Side-chain changes in a nanobody designed against survivin

A helix that mixes hydrophobic side chains with lysines and arginines poses a double problem: a binder must cover the nonpolar surface while leaving each charge with water or a partner. Such a helix forms much of this site on isoform 2 of baculoviral IAP repeat-containing protein 5 (survivin).

Target sequence: MGAPALPQIWQLYLKNYRIATFKNWPFLEDCACTPERMAEAGFIHCPTENEPDLAQCFFCFKELEGWEPDDNPIEEHRKHSPGCAFLTVKKQMEELTVSEFLKLDRQRAKNKIVCMIENKD

Starting nanobody (VHH): EVQLVESGGGVVQPGGSLRLSCAASGFTFSDYDMYWYRQAAGIERELIASIFFDGTIDYADSVKGRFTISRDNSENTMYLQMNSLRAEDTGLYYCVKLVATERPRRGLDLGLHWGQGTLVTVSS

Predicted complex (target, then binder):
Amino acid sequence: MGAPALPQIWQLYLKNYRIATFKNWPFLEDCACTPERMAEAGFIHCPTENEPDLAQCFFCFKELEGWEPDDNPIEEHRKHSPGCAFLTVKKQMEELTVSEFLKLDRQRAKNKIVCMIENKD
Amino acid sequence: EVQLVESGGGVVQPGGSLRLSCAASGFTFSDYDMYWYRQAAGIERELIASIFFDGTIDYADSVKGRFTISRDNSENTMYLQMNSLRAEDTGLYYCVKLVATERPRRGLDLGLHWGQGTLVTVSS
Repeated sequence: MGAPALPQIWQLYLKNYRIATFKNWPFLEDCACTPERMAEAGFIHCPTENEPDLAQCFFCFKELEGWEPDDNPIEEHRKHSPGCAFLTVKKQMEELTVSEFLKLDRQRAKNKIVCMIENKD
Repeated sequence: EVQLVESGGGVVQPGGSLRLSCAASGFTFSDYDMYWYRQAAGIERELIASIFFDGTIDYADSVKGRFTISRDNSENTMYLQMNSLRAEDTGLYYCVKLVATERPRRGLDLGLHWGQGTLVTVSS
């Protein structure tokens, strides 16, 4: 058992759940790309054997690796995925109406479709 | 087993119309969002229309005002009415739905079901 009360894909809308994905992340202190700052920018940690610092935006699914301590996660996100609607949201997720949240989640679903189409090979 | 079967493609002159169908089986059709995407020769794949389970509809800017997505849940069928067709609309059209799967390592991971596509050719 152990299923959360909130579906896992919706949990990632909350920064604390994104922060929790960063395990063995090398940039913990005195860096611009700490787990908190990575999560603030929408990233989750998705390490693989060959890509231990792979991070993916939970909303647009853009994957970035090769992080350096002075990288600004929000600026790297905007640079590599300028159309990501998560970057323009001004409210905390807890402050969204149901209608506003569903609009975002419909865009996220479309983003997932596009990601899967582009990577189906 | 999930199946999605596209039909209705063909050859049409610029300014013409076609109606595509996507017959679905193997799942509870009314519970799922459904999508149309296309791939034109030499052009990237494009998500062009979405119809969500609650009836909400979205279009890509490239087709807005010309294409109309709809669904008939009693017939398990989604449609795409394409009007004012242009040469740029030439391509393979696929209907798509998401697959929800759970993976032990990374939590919920989503895949796709899609059909074989139906070819639309717009030529003068």

All structures and binding outcomes are computational predictions, and none has been measured by experiment. Numbering is sequential along each chain and follows no antibody scheme. Each trial modifies the reference, the best design so far, which is initially the starting nanobody.

Trial 1 makes F52V and T56E in binder CDR2, where F52 lies against target R106 and K110, and T56 against target R106. The variant ranks far lower and cannot be placed reliably on the target. Losing a ring that covers two long, basic side chains may be the cause, although the changes are not separated.

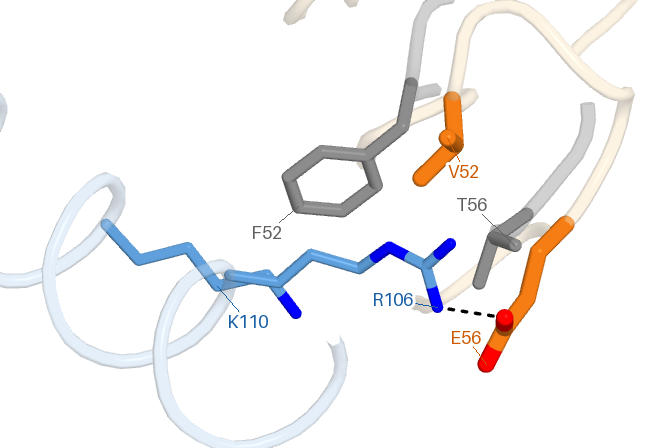
F52V and T56E beside target R106 and K110, with old side chains gray, new ones orange and target residues blue. Each close-up shows one of several predicted models, with close polar atoms joined by dashes; only those that persist from model to model count as bonds in the text.

Trial 2 combines D58R in CDR2 with L108G in CDR3. Binder D58 forms a salt bridge with target K110, and L108 contacts target I9. Predicted affinity is far lower, with no dependable binding geometry. Charge reversal beside the lysine and loss of a nonpolar contact are both plausible costs.

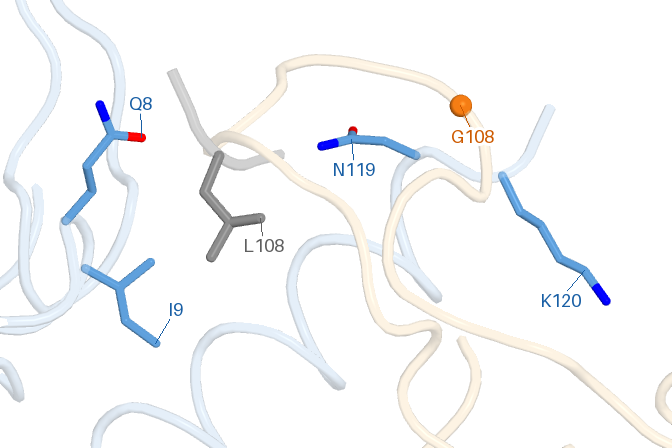
L108G in superposition, with target Q8 and I9.

Trial 3 introduces F52Y and T56I at the two binder positions resting on target R106, the first of which also meets K110. The rank is about the same, and the reference is kept. Both new residues still contact the arginine, suggesting that they fill similar roles. Binder L98 gains target A109, while some packing on target K110 and V114 disappears.

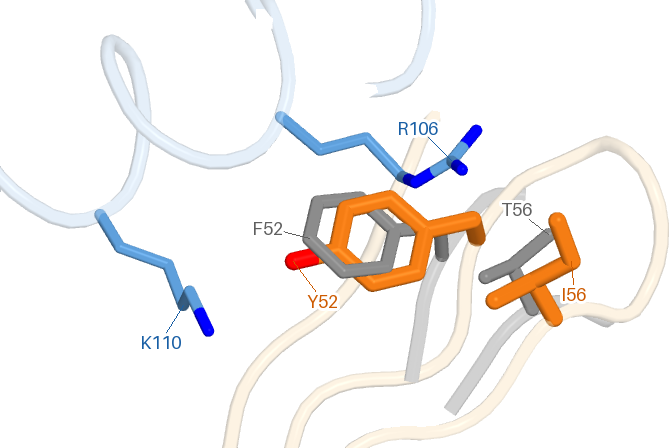
F52Y and T56I beside target R106 and K110.

Trial 4 makes S50Y, F52Q and L110Q. Binder S50 grazes target K110, F52 covers target R106 and K110, and L110 in CDR3 meets target K112. The design is predicted to bind far worse, and its placement is uncertain. The glutamines may offer too little nonpolar surface, or the tyrosine may crowd the interface.

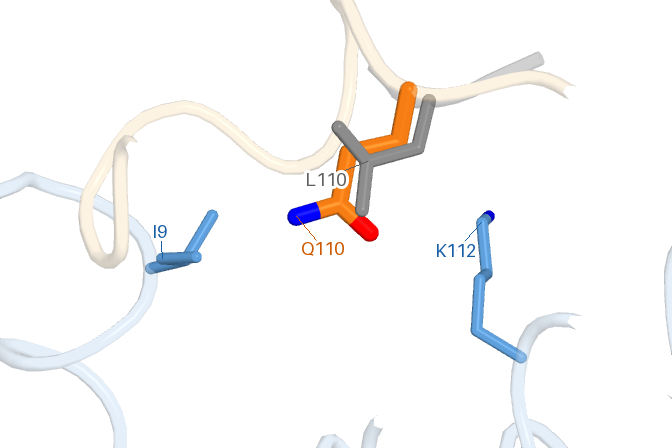
L110Q in superposition, with target I9 and K112.

Trial 5 brings together Y35R, S50D and F52Y. Binder Y35, in CDR1, rests on target I113, while S50 brushes target K110 and F52 contacts target R106 and K110. The variant ranks lower, with no reliable model of its contacts. Since Y52 is tolerated in trial 3, the new charges are the likelier cause, perhaps especially arginine facing an isoleucine.

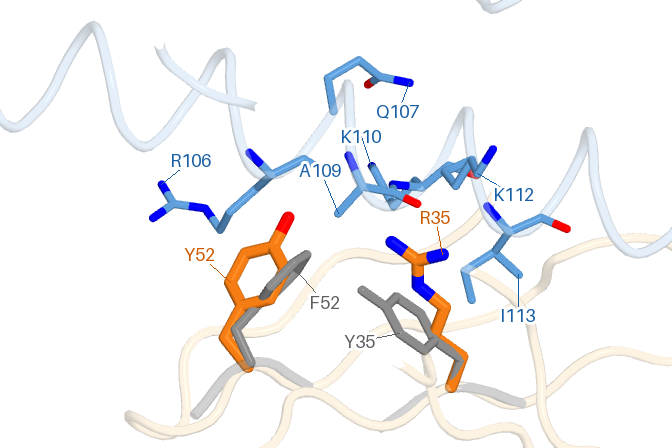
F52Y and Y35R in superposition, with target R106, K110 and I113.

Trial 6 makes Y35E along with D109F and L112F in CDR3. The original residues respectively contact target I113, skim K112 and lie against M116. The variant is predicted to bind far more weakly and has no well-defined pose. A carboxylate probably suits target I113 poorly, though either new ring could also interfere.

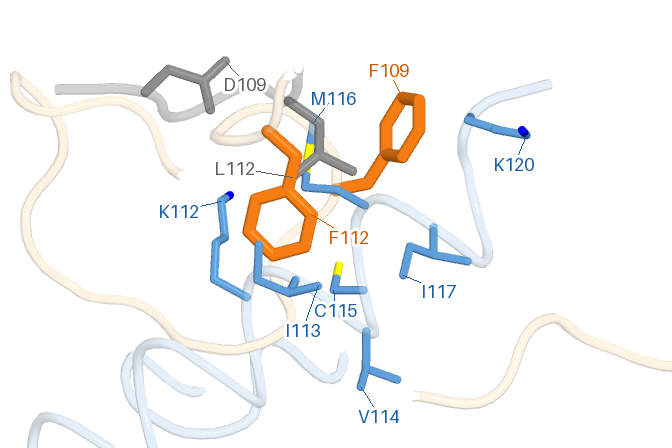
D109F and L112F in superposition, with target K112, I113 and M116.

Trial 7 combines Y35F, S50R and L98F. Binder Y35 and CDR3 residue L98 share target I113, and S50 lightly touches target K110. Predicted affinity is much lower, and the new contacts cannot be assigned. Arginine may repel the lysine, and phenylalanine may not fit the leucine's space.

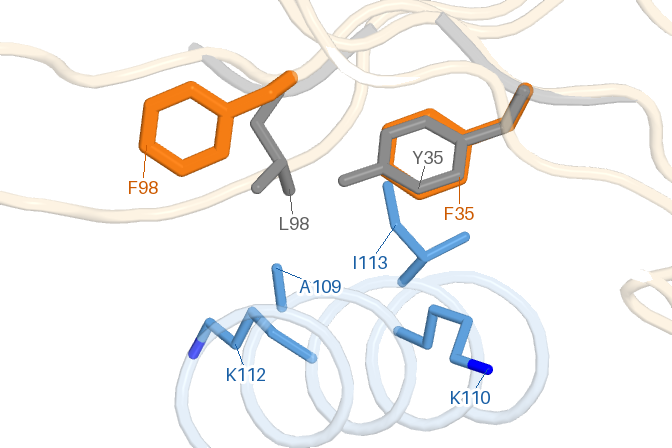
L98F and Y35F in superposition, with target A109, K110 and I113.

Trial 8 makes R106F and L112V in CDR3. The binder's own R106 hydrogen-bonds to the backbone of target P47, and L112 contacts target M116. This design is predicted to bind better and becomes the reference. In a shifted pose, binder V112 retains target M116, F106 only grazes target Q8, and L108 leaves target I9. These contacts do not explain the gain.

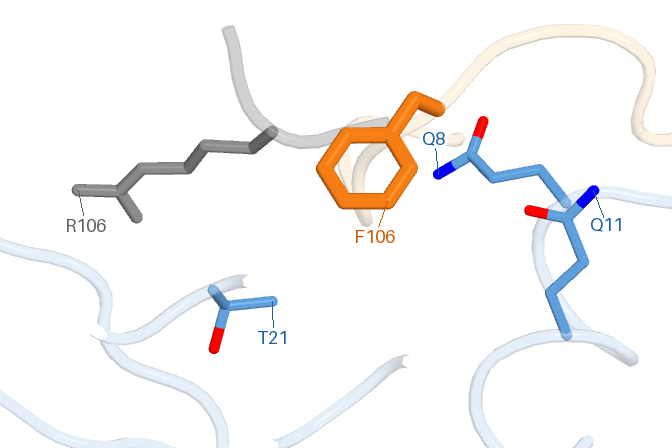
Binder R106F in superposition, with target Q8, Q11 and T21.

Trial 9 introduces Y35M, L98R and L110Q. Binder Y35 contacts target I113, L98 contacts target K112 and I113, and L110 now only brushes target K112 and M116. The design ranks far lower, leaving its pose unresolved. A likely contributor is the positive charge placed between a lysine and an isoleucine.

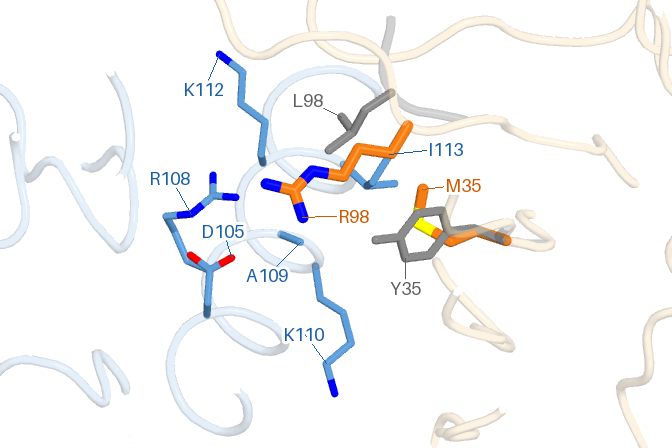
L98R and Y35M in superposition, with target A109, K112 and I113.

Trial 10 makes T56E, R105G and L108F. Binder T56 rests on target R106; in CDR3, R105 has no consistent partner and L108 just reaches target Q8. Predicted affinity is higher, and all three changes enter the reference. The pose moves: binder F108 lies against target Q8, the G105 backbone hydrogen-bonds to target K23, and E56 only skims target R106. Binder F53, L98 and A100 gain target L102, A109 and Q8, respectively, while some packing on target K110, V114 and I117 is lost. A better-seated CDR3 may be responsible, but no single change can be credited.

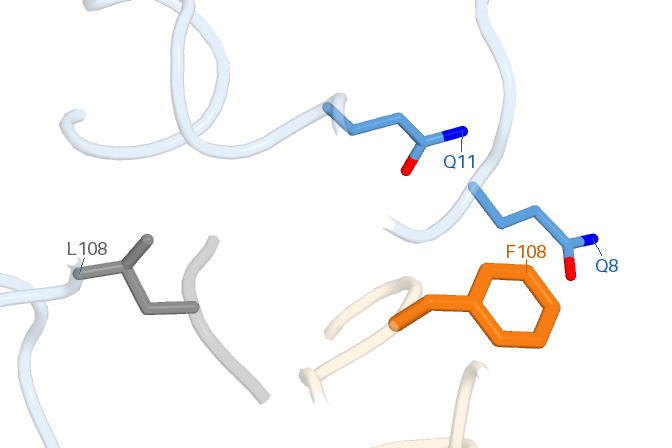
L108F in superposition, with target Q8 and Q11.

Trial 11 combines F53L, F108H and G111Q. Binder F53 in CDR2 contacts target L102, F108 contacts target Q8, and G111 grazes target K112. The variant is predicted to bind far worse. The pose shifts, none of the new residues holds a contact, and binder A100 and L110 lose target Q8 and R108, respectively. The two phenylalanines may help hold the loops against the target.

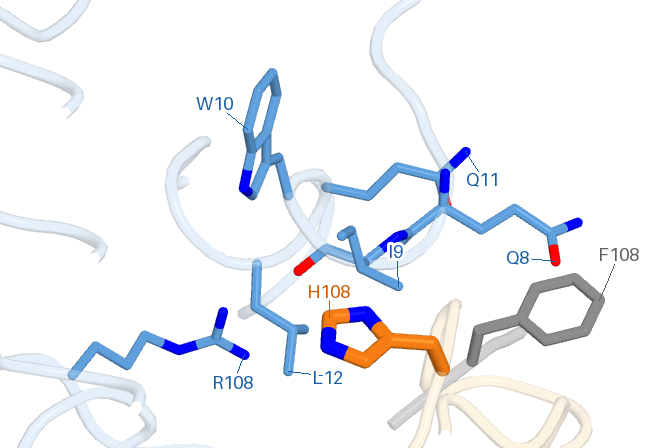
F108H with target Q8, I9, L12 and R108.

Trial 12 makes only R103N, at a CDR3 residue that lightly touches target I44, H45, C46 and Q56. It ranks far lower. The asparagine finds no lasting partner, and binder F53 and A100 lose target L102 and Q8, although F106 gains target I44. Arginine's reach or charge apparently matters more than its light contacts suggest.

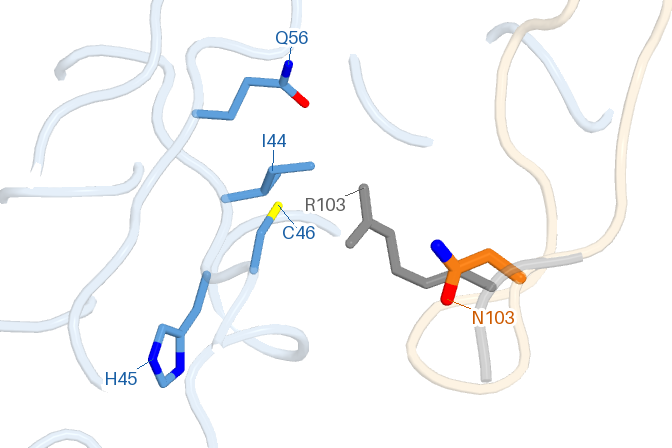
R103N with target I44, H45, C46 and Q56.

Trial 13 tests F52E alone, replacing the ring that lies on target R106. The design is predicted to bind much more weakly, and no trustworthy pose emerges. Although glutamate could in principle pair with arginine, this position seems to need a flat aromatic surface.

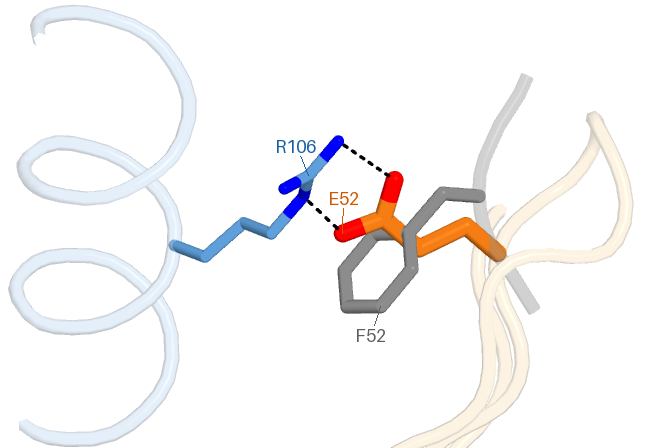
F52E with target R106.

Trial 14 makes F52N, E56L and L110F. Binder F52 contacts target R106, which E56 brushes; L110 sits among target I9, R108 and K112, with a backbone hydrogen bond to that lysine. Predicted affinity is far lower, and the geometry is uncertain. Removing the ring at position 52 may suffice, so the effects of the other changes remain unclear.

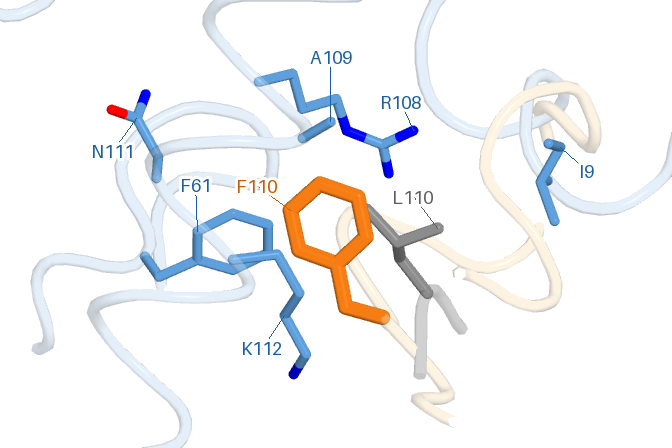
L110F in superposition, with target I9, F61, R108 and K112.

Trial 15 makes F52Y alone, adding a hydroxyl to the ring against target R106. The variant is predicted to bind more tightly and becomes the reference. Y52 keeps that contact, while binder R103 replaces F106 against target T21. Tyrosine presumably preserves a cation–aromatic interaction, but the contacts do not clearly explain the gain, which is absent when T56I accompanies it in the starting design.

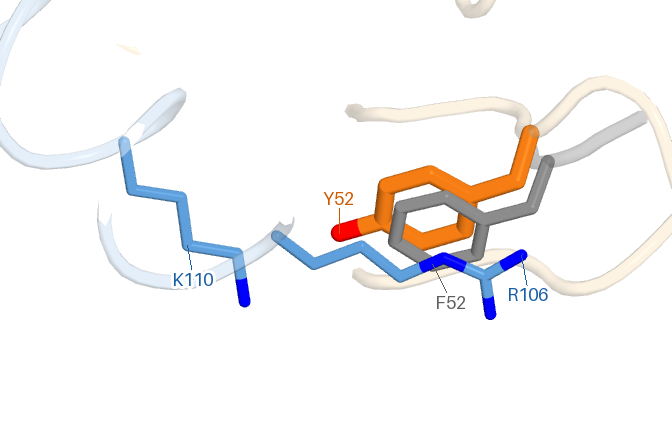
F52Y with target R106 and K110.

The best design overall comes from trial 15. It carries F52Y, T56E, R105G, R106F, L108F and L112V, ranks far higher than the start, and has a confidently predicted interface.

Final sequence: EVQLVESGGGVVQPGGSLRLSCAASGFTFSDYDMYWYRQAAGIERELIASIYFDGEIDYADSVKGRFTISRDNSENTMYLQMNSLRAEDTGLYYCVKLVATERPGFGFDLGVHWGQGTLVTVSS

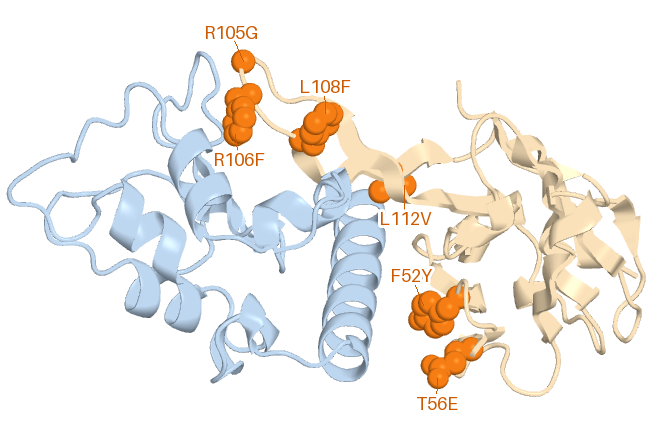
The final complex, with the target pale blue, the binder pale orange and side chains that differ from the start as orange spheres.

The predictions favor a binder that covers the helix's nonpolar face: Y35, L47, V96 and L98 around target I113, Y37 and R45 against target I117, and V112 and W114 on target M116. In CDR2 they favor an aromatic residue at position 52, preferably tyrosine in the final context. Nearby, binder D54 and E56 form salt bridges with target R106, D58 pairs with target K110, and F53 covers target L102.

In CDR3, the favored design keeps the long R103, which hydrogen-bonds to the backbone of target H45, and the aliphatic L110, among target I9, F61, R108 and K112. It places the F106 ring on target Y17 and A20 and the F108 ring on target Q8. The predictions argue most directly against glutamate at binder position 52 and asparagine at 103. Charges at 35 or 98, charge reversal at 58, and replacement of S50 or L110 also appear unfavorable, though that evidence comes only from combined changes.